# Substitutions in a minibinder against an Actinomycetes cupin protein

The target is the (S)-ureidoglycine aminohydrolase cupin domain-containing protein from Actinomycetes, or possibly one domain of it.

Target sequence: MSDLEPFAPIDALTAALAYDVVPAAQVVDGGPRTGLLELATVAGAEVGIWELTAGTARDIESDEVFVVIDGRGTLTLETDGGEQHIELSPGVVCRLTAGMTTRWVVPDRLRKVYILGAPGDAPS

Starting minibinder: ERLILHLEGRRLEVRLDVEVVFKNGARLRVSPHNPDIPGQYRFDLVPGRALPILPVGADPSSREIPADVLDYQLRQKGPRIRRAFLEAFRSQ

Structure prediction before any mutation:
């Protein structure tokens, strides 16, 4: 794990990540893995790099803003009333709120910078 | 209904929708995320952040969340939330 030193940047596109296998209950297709590198805490918010490799996985989200920096995919929000889709490509910024049930469809890989909200602001 | 959580060699039994108060003052409430889909839970840890956690590899008839599944979910949601869970579990 690497913390950002002040005024000492890293290249988010090429940074090495620590990978875990997506648990079977969350896998819809393929054998996706998640890569993670925690970077910094700023005013209580956690900033890091996340990557999903080829495959399709479900998740239940935290309160978050992310910016896609590399790759592509489709993010689906599953609701009682149906599904909403967005296309992910570098430059897309998206807000997720805690409890959203999502599905990530990633043909090759998708890398994002994330900002997770400060503790104590979680919905209940 | 009860759920058994495993983390760092420690075991915590919780009743769904009933708040657990830890010795360090943390409070945990575990509830079903979707009543139509078994094995999906929301974890509201106060002070902290709610973490919808999907148990992986759990038998649908089982009421246990293995440590590797719980730790994976906590790592994905951030080190501050993971630390808060560890501190709470250690305080019991």
């Amino acid at each position: 794990m690497s913390d950002l030193e002040p005024f000492a940047p890293i290249d988010a596109l090429t940074a090495a990540l620590a990978y875990d296998v997506v648990p079977a209950a969350q896998v819809v297709d393929g054998g996706p893995r998640t890569g993670l590198l925690e970077l910094a805490t700023v005013a209580g918010a956690e900033v890091g790099i996340w990557e999903l490799t080829a495959g399709t996985a479900r998740d239940i989200e935290s309160d978050e803003v992310f910016v896609v920096i590399d790759g592509r995919g489709t993010l689906t929000l599953e609701t009682d009333g149906g599904e909403q889709h967005i296309e992910l490509s570098p430059g897309v910024v998206c807000r997720l709120t805690a409890g959203m049930t999502t599905r990530w469809v990633v043909p090759d890989r998708l890398r994002k910078v994330y900002i997770l909200g400060a503790p104590g602001d979680a919905p209940s | 209904e009860r759920l058994i959580l495993h983390l760092e060699g420690r075991r915590l039994e919780v009743r769904l929708d009933v708040e657990v108060v830890f010795k360090n003052g943390a409070r945990l409430r575990v509830s079903p995320h979707n009543p139509d889909i078994p094995g999906q839970y929301r974890f509201d840890l106060v002070p902290g952040r709610a973490l919808p956690i999907l148990p992986v590899g759990a038998d649908p008839s089982s009421r246990e969340i293995p440590a590797d599944v719980l730790d994976y979910q906590l790592r994905q949601k951030g080190p501050r939330i993971r630390r808060a869970f560890l501190e709470a579990f250690r305080s019991q």

All structures and binding outcomes here come from prediction rather than measurement.

## Design 1: K77D

Next to the starting design, the first incumbent, the K77D variant is predicted to bind worse. Binder K77, in helix 1, hydrogen-bonds to the backbone of target I60. Aspartate is shorter, oppositely charged and unable to donate that bond, which may explain why the variant has no reliable placement on the target. K77 stays.

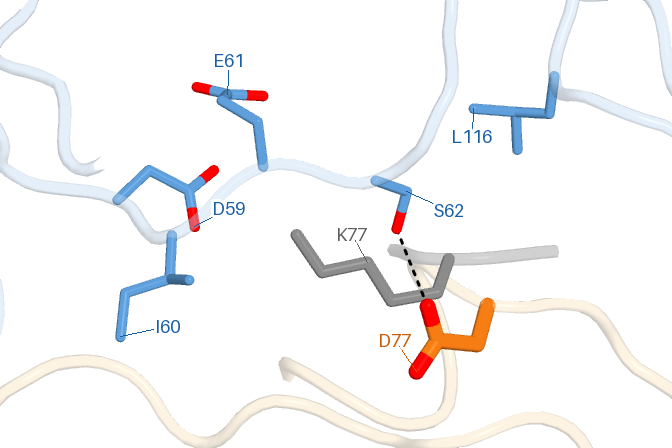
K77D is shown with the old side chain in gray, the new one in orange, and target D59, I60, E61 and S62 in blue. Only one of the repeated predictions is pictured each time, with dashes for its possible hydrogen bonds; the text goes by what most predictions agree on, which may be fewer bonds.

## Design 2: H33W

With H33W installed, the binder is expected to bind about as well as the incumbent. Its loop residue H33 lies against target I60 and G99 and hydrogen-bonds to T101. Tryptophan rests on target A98 and G99 instead, while binder R80 loses contact with target P119. The broader ring perhaps offsets these losses, but the substitution is not kept.

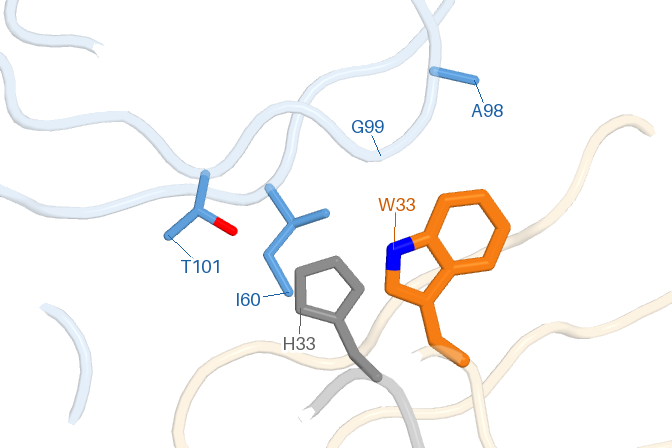
H33W is shown with target I60, A98, G99 and T101.

## Design 3: Y72V

Y72V seems to hurt predicted binding. In binder helix 1, Y72 lays its ring against target D20, V22 and P23 and hydrogen-bonds to T34. Valine has neither the reach nor the hydroxyl, a likely reason that no convincing complex emerges. The incumbent stands.

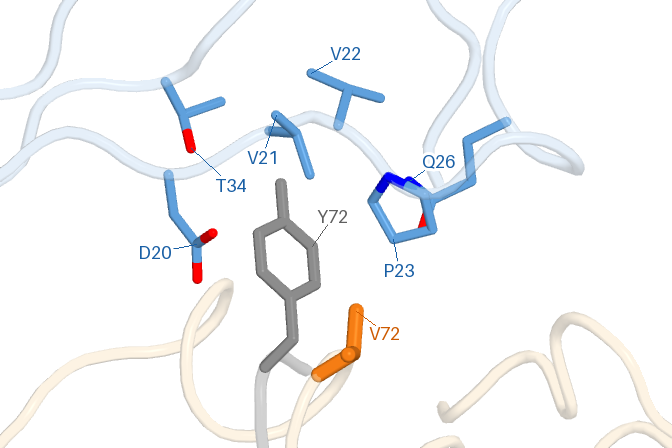
Y72V is shown with target D20, V22, P23 and T34.

## Design 4: R75M

Once R75M is introduced, the binder is modelled to hold the target more loosely. R75, also in helix 1, forms a salt bridge with target D20. Methionine keeps much of the length but none of the charge, and the variant's placement is uncertain, suggesting that the ion pair matters. R75 is retained.

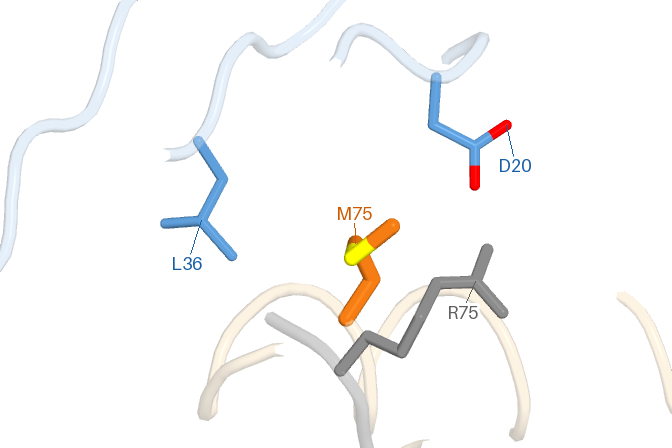
R75M is shown with target D20 and L36.

## Design 5: D44P+P52T+Q73A

In terms of predicted binding, D44P+P52T+Q73A is a step backward from the incumbent. Binder D44 in strand 5 and P52 in strand 6 have no persistent target contact, whereas Q73 in helix 1 hydrogen-bonds to target Q26. The variant cannot be placed reliably. Alanine cannot make that bond and proline may distort strand 5, but no single substitution can be blamed. All are discarded.

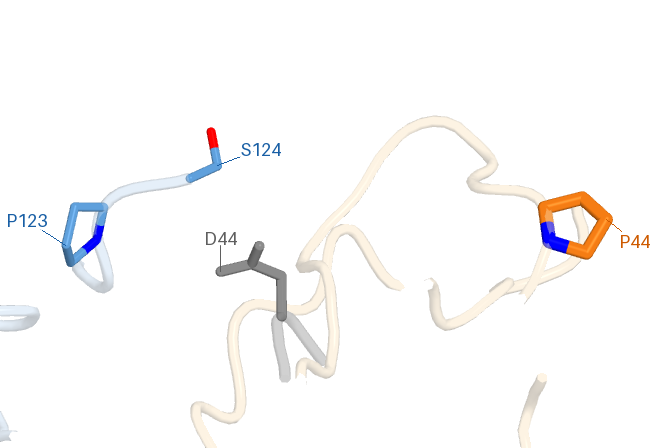
D44P is shown with target P123 and S124, the variant laid onto the earlier design's pose.

## Design 6: Y72R

Compared with the incumbent, the Y72R variant is computed to bind worse. Arginine could in principle pair with target D20, yet no dependable binding mode appears. A flexible, charged chain is probably a poor replacement for a ring lying against target V22 and P23. Y72 stays.

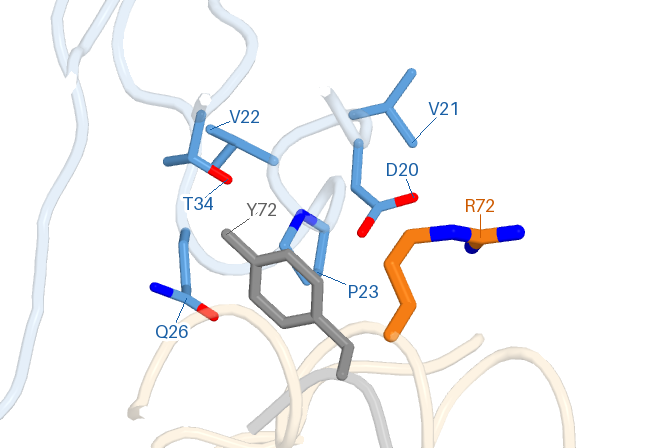
Y72R is shown with target D20, V22, P23 and T34.

## Design 7: R49N+P55Y+A58V

With R49N+P55Y+A58V installed, the design is predicted to be a far superior binder. Previously, binder loop residue R49 only grazes target A118, P119 and A122, P55 in strand 6 brushes target A25, and loop residue A58 has no lasting contact.

The binder now shifts. Its N49 rests against target P119, Y55 covers target I60 and G99, and V58 lightly meets target A25. Binder R82 also gains a salt bridge with target E38. An aromatic ring on a nonpolar patch is a plausible source of the gain, although the contributions cannot be separated. This design becomes the incumbent.

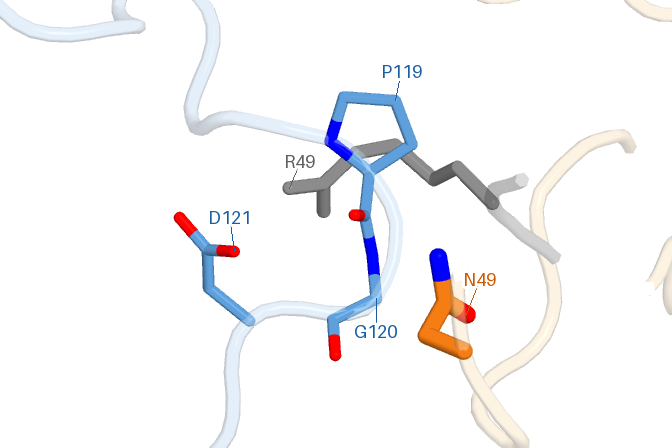
R49N is shown with target P119, G120 and D121, the old binder laid onto the new pose.

## Design 8: H33K+D59M+R80H

H33K+D59M+R80H appears to hurt predicted binding severely. In the incumbent, H33 lies against target I60 and G99 and bonds to the G99 backbone, while loop residue D59 skims target A25. Binder R80, in helix 2, meets target P119 and bonds through its own backbone to target E46. The variant finds no trustworthy placement and is dropped. Losing the H33 ring or the reach of R80 could be responsible, but neither is tested alone here.

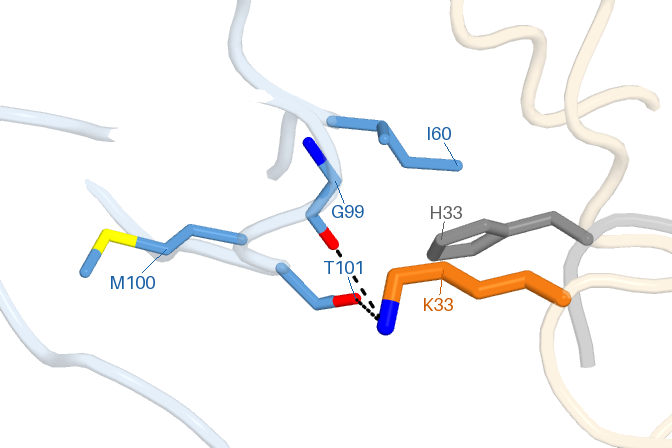
H33K is shown with target I60, G99, M100 and T101.

## Design 9: R82K

With R82K in place, the binder is expected to grip the target more loosely. R82, in helix 2, forms a salt bridge with target E38, whereas lysine keeps no regular contact. The charge is unchanged, so arginine's longer reach or forked guanidinium group probably matters in this arrangement. R82 is retained.

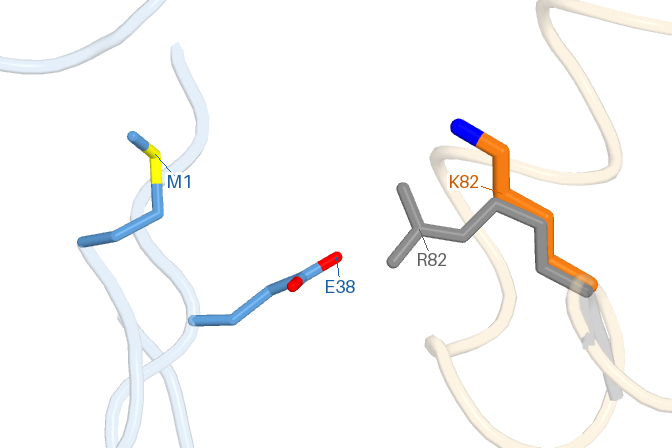
R82K is shown with target M1 and E38.

## Design 10: K77S+G78K+I81V

For computed binding, K77S+G78K+I81V is a large step backward. Binder K77 hydrogen-bonds to target S62 and the I60 backbone, and serine loses both bonds. In the following loop, G78 scarcely reaches target E38, E46 and L116, whereas K78 presses against target E46, L116 and P119 and bonds to the G117 backbone. In helix 2, I81V reduces packing against target P119 to a glancing touch.

The binder shifts, and its R80 loses target E46 and P119. The new lysine's contacts apparently fail to repay the combined losses, and the incumbent stands.

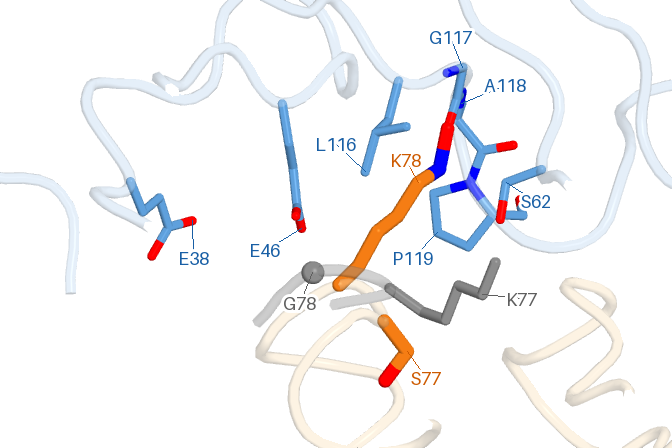
G78K and K77S are shown with target E46, S62, L116, G117 and P119.

## Design 11: Y72V

Next to the present incumbent, the Y72V variant is predicted to bind far worse. Binder Y72 still lies against target D20, V22 and P23 and bonds to T34, and valine again leaves the complex ill-defined. The contacts gained in design 7 seem unable to replace this anchor, so Y72 remains.

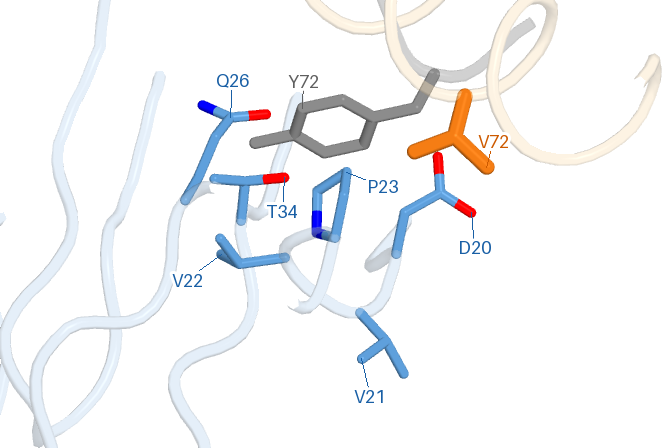
Y72V is shown beside target D20, V22, P23, Q26 and T34.

## Design 12: L51S

With L51S installed, the design is modelled as a roughly equivalent binder. Its loop residue L51 has no consistent target contact, and serine only brushes target D121. Neither side chain appears to contribute much to the interface, and the incumbent keeps leucine.

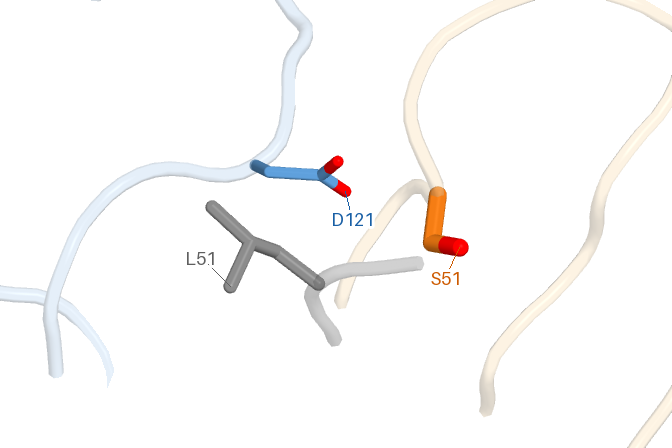
L51S is shown with target D121, the old binder laid onto the new pose.

## Design 13: P52W

P52W seems to help predicted binding. Binder P52, in strand 6, makes no sustained contact, but tryptophan settles against target P119. Aromatic faces pair well with proline rings, which may underlie the gain. Nearby, binder A50 also meets target P119, and binder L51 forms a backbone-to-backbone hydrogen bond with target G120.

Binder R80 now leans on target E46, giving up its backbone bond to that residue and its contact with P119. The salt bridge from binder R82 to target E38 also disappears, so it is evidently not essential in every arrangement. P52W is carried forward.

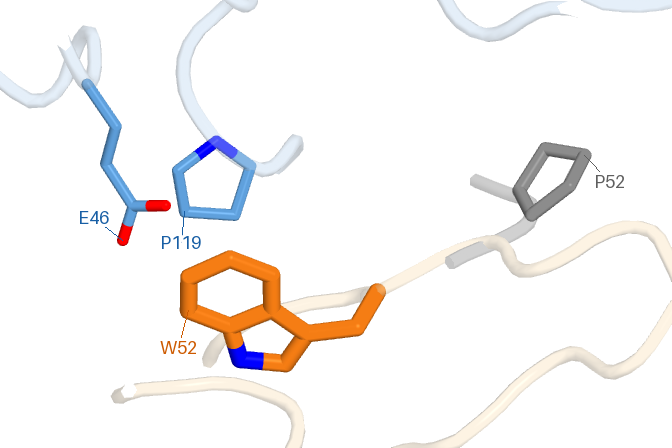
P52W is shown with target E46 and P119, the old binder laid onto the new pose.

## Design 14: Y72M

Once Y72M is introduced, the binder is predicted to hold the target far more loosely. Methionine is sizeable and nonpolar, but offers no flat ring to target D20, V22 and P23 and no hydroxyl to T34. No reliable complex results, suggesting that hydrophobic bulk alone is insufficient. The substitution is rejected.

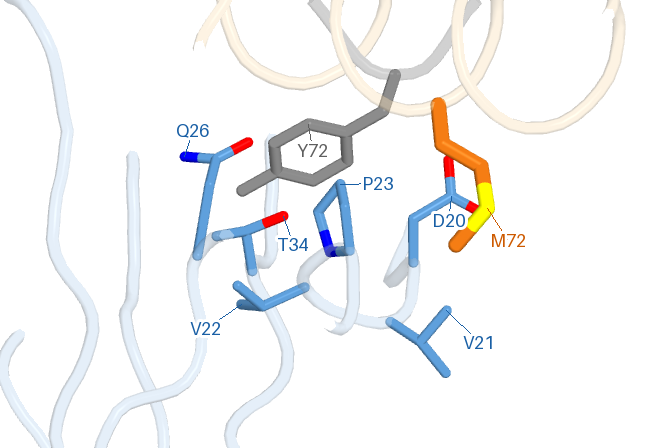
Y72M is shown with target D20, V22, P23 and T34.

## Design 15: G57I

In terms of expected binding, G57I is a large improvement over the incumbent. Binder G57, in strand 6, only grazes target A25 and I60. Isoleucine fits against target A25, Q26, R58, D59 and I60. It probably fills space that glycine leaves empty, and its β-branched shape suits a strand.

Binder Y55 adds contact with target E61 and a hydrogen bond to the G99 backbone. Binder V46 reaches target A122, while binder R80 no longer leans on target E46. This design becomes the incumbent.

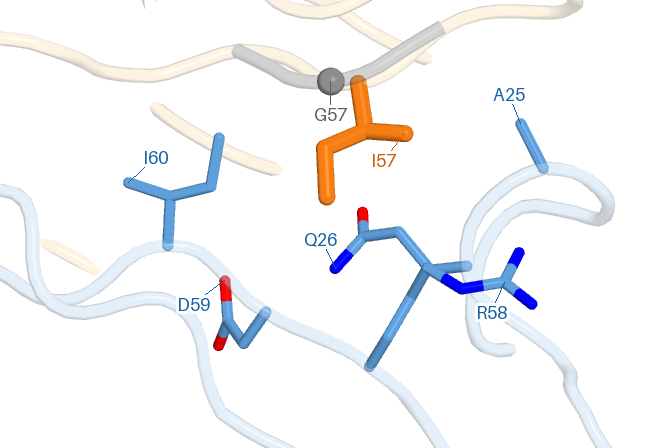
G57I is shown with target A25, Q26, R58, D59 and I60.

## Design 16: Y55F

Beside the incumbent, the Y55F variant is computed to bind about equally well. Phenylalanine preserves the ring's contacts with target I60, E61, A98 and G99, losing the hydrogen bond to the G99 backbone. The hydroxyl therefore appears dispensable at this binder position. Y55 is kept.

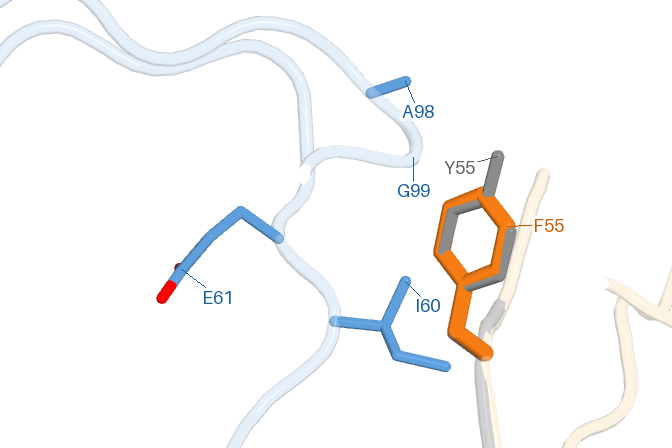
Y55F is shown with target I60, E61, A98 and G99.

## R49N+P52W+P55Y+G57I+A58V

Design 15 is the best overall and is predicted to bind far better than the starting design, with a confidently modelled interface.

Final sequence: ERLILHLEGRRLEVRLDVEVVFKNGARLRVSPHNPDIPGQYRFDLVPGNALWILYVIVDPSSREIPADVLDYQLRQKGPRIRRAFLEAFRSQ

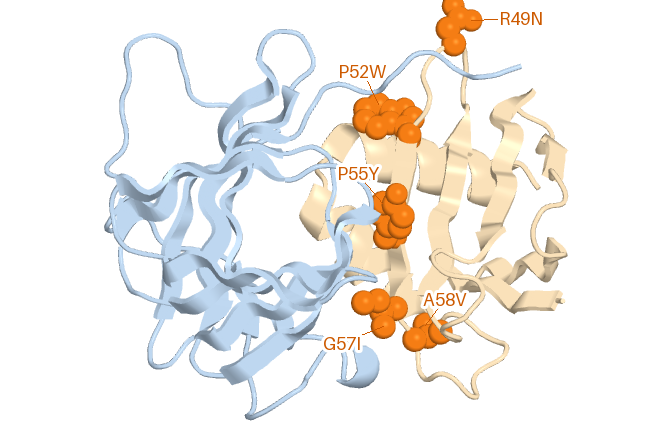
The whole final complex is shown with the target in pale blue, the binder in pale orange, and side chains that differ from the start as orange spheres.

## What the target asks of a binder

The predictions favor preserving binder helix 1: tyrosine at 72 against target V22 and P23, arginine at 75 opposite target D20, and lysine at 77 reaching target S62. Valine, arginine and methionine all fare poorly at 72, as do methionine at 75 and aspartate at 77.

They also favor substantial nonpolar side chains along binder strand 6: tryptophan at 52 on target P119, tyrosine or phenylalanine at 55 over target I60 and G99, and isoleucine at 57 between target A25 and I60. Binder N49 and L51 add backbone hydrogen bonds to target A122 and G120, respectively.

Where tested, binder position 33 accepts histidine or tryptophan, 51 accepts leucine or serine, and 82 prefers arginine to lysine. The predictions argue against D44P+P52T+Q73A, H33K+D59M+R80H and K77S+G78K+I81V as combinations. Overall, they favor adding packing where the binder makes little contact while leaving its helix 1 anchors intact.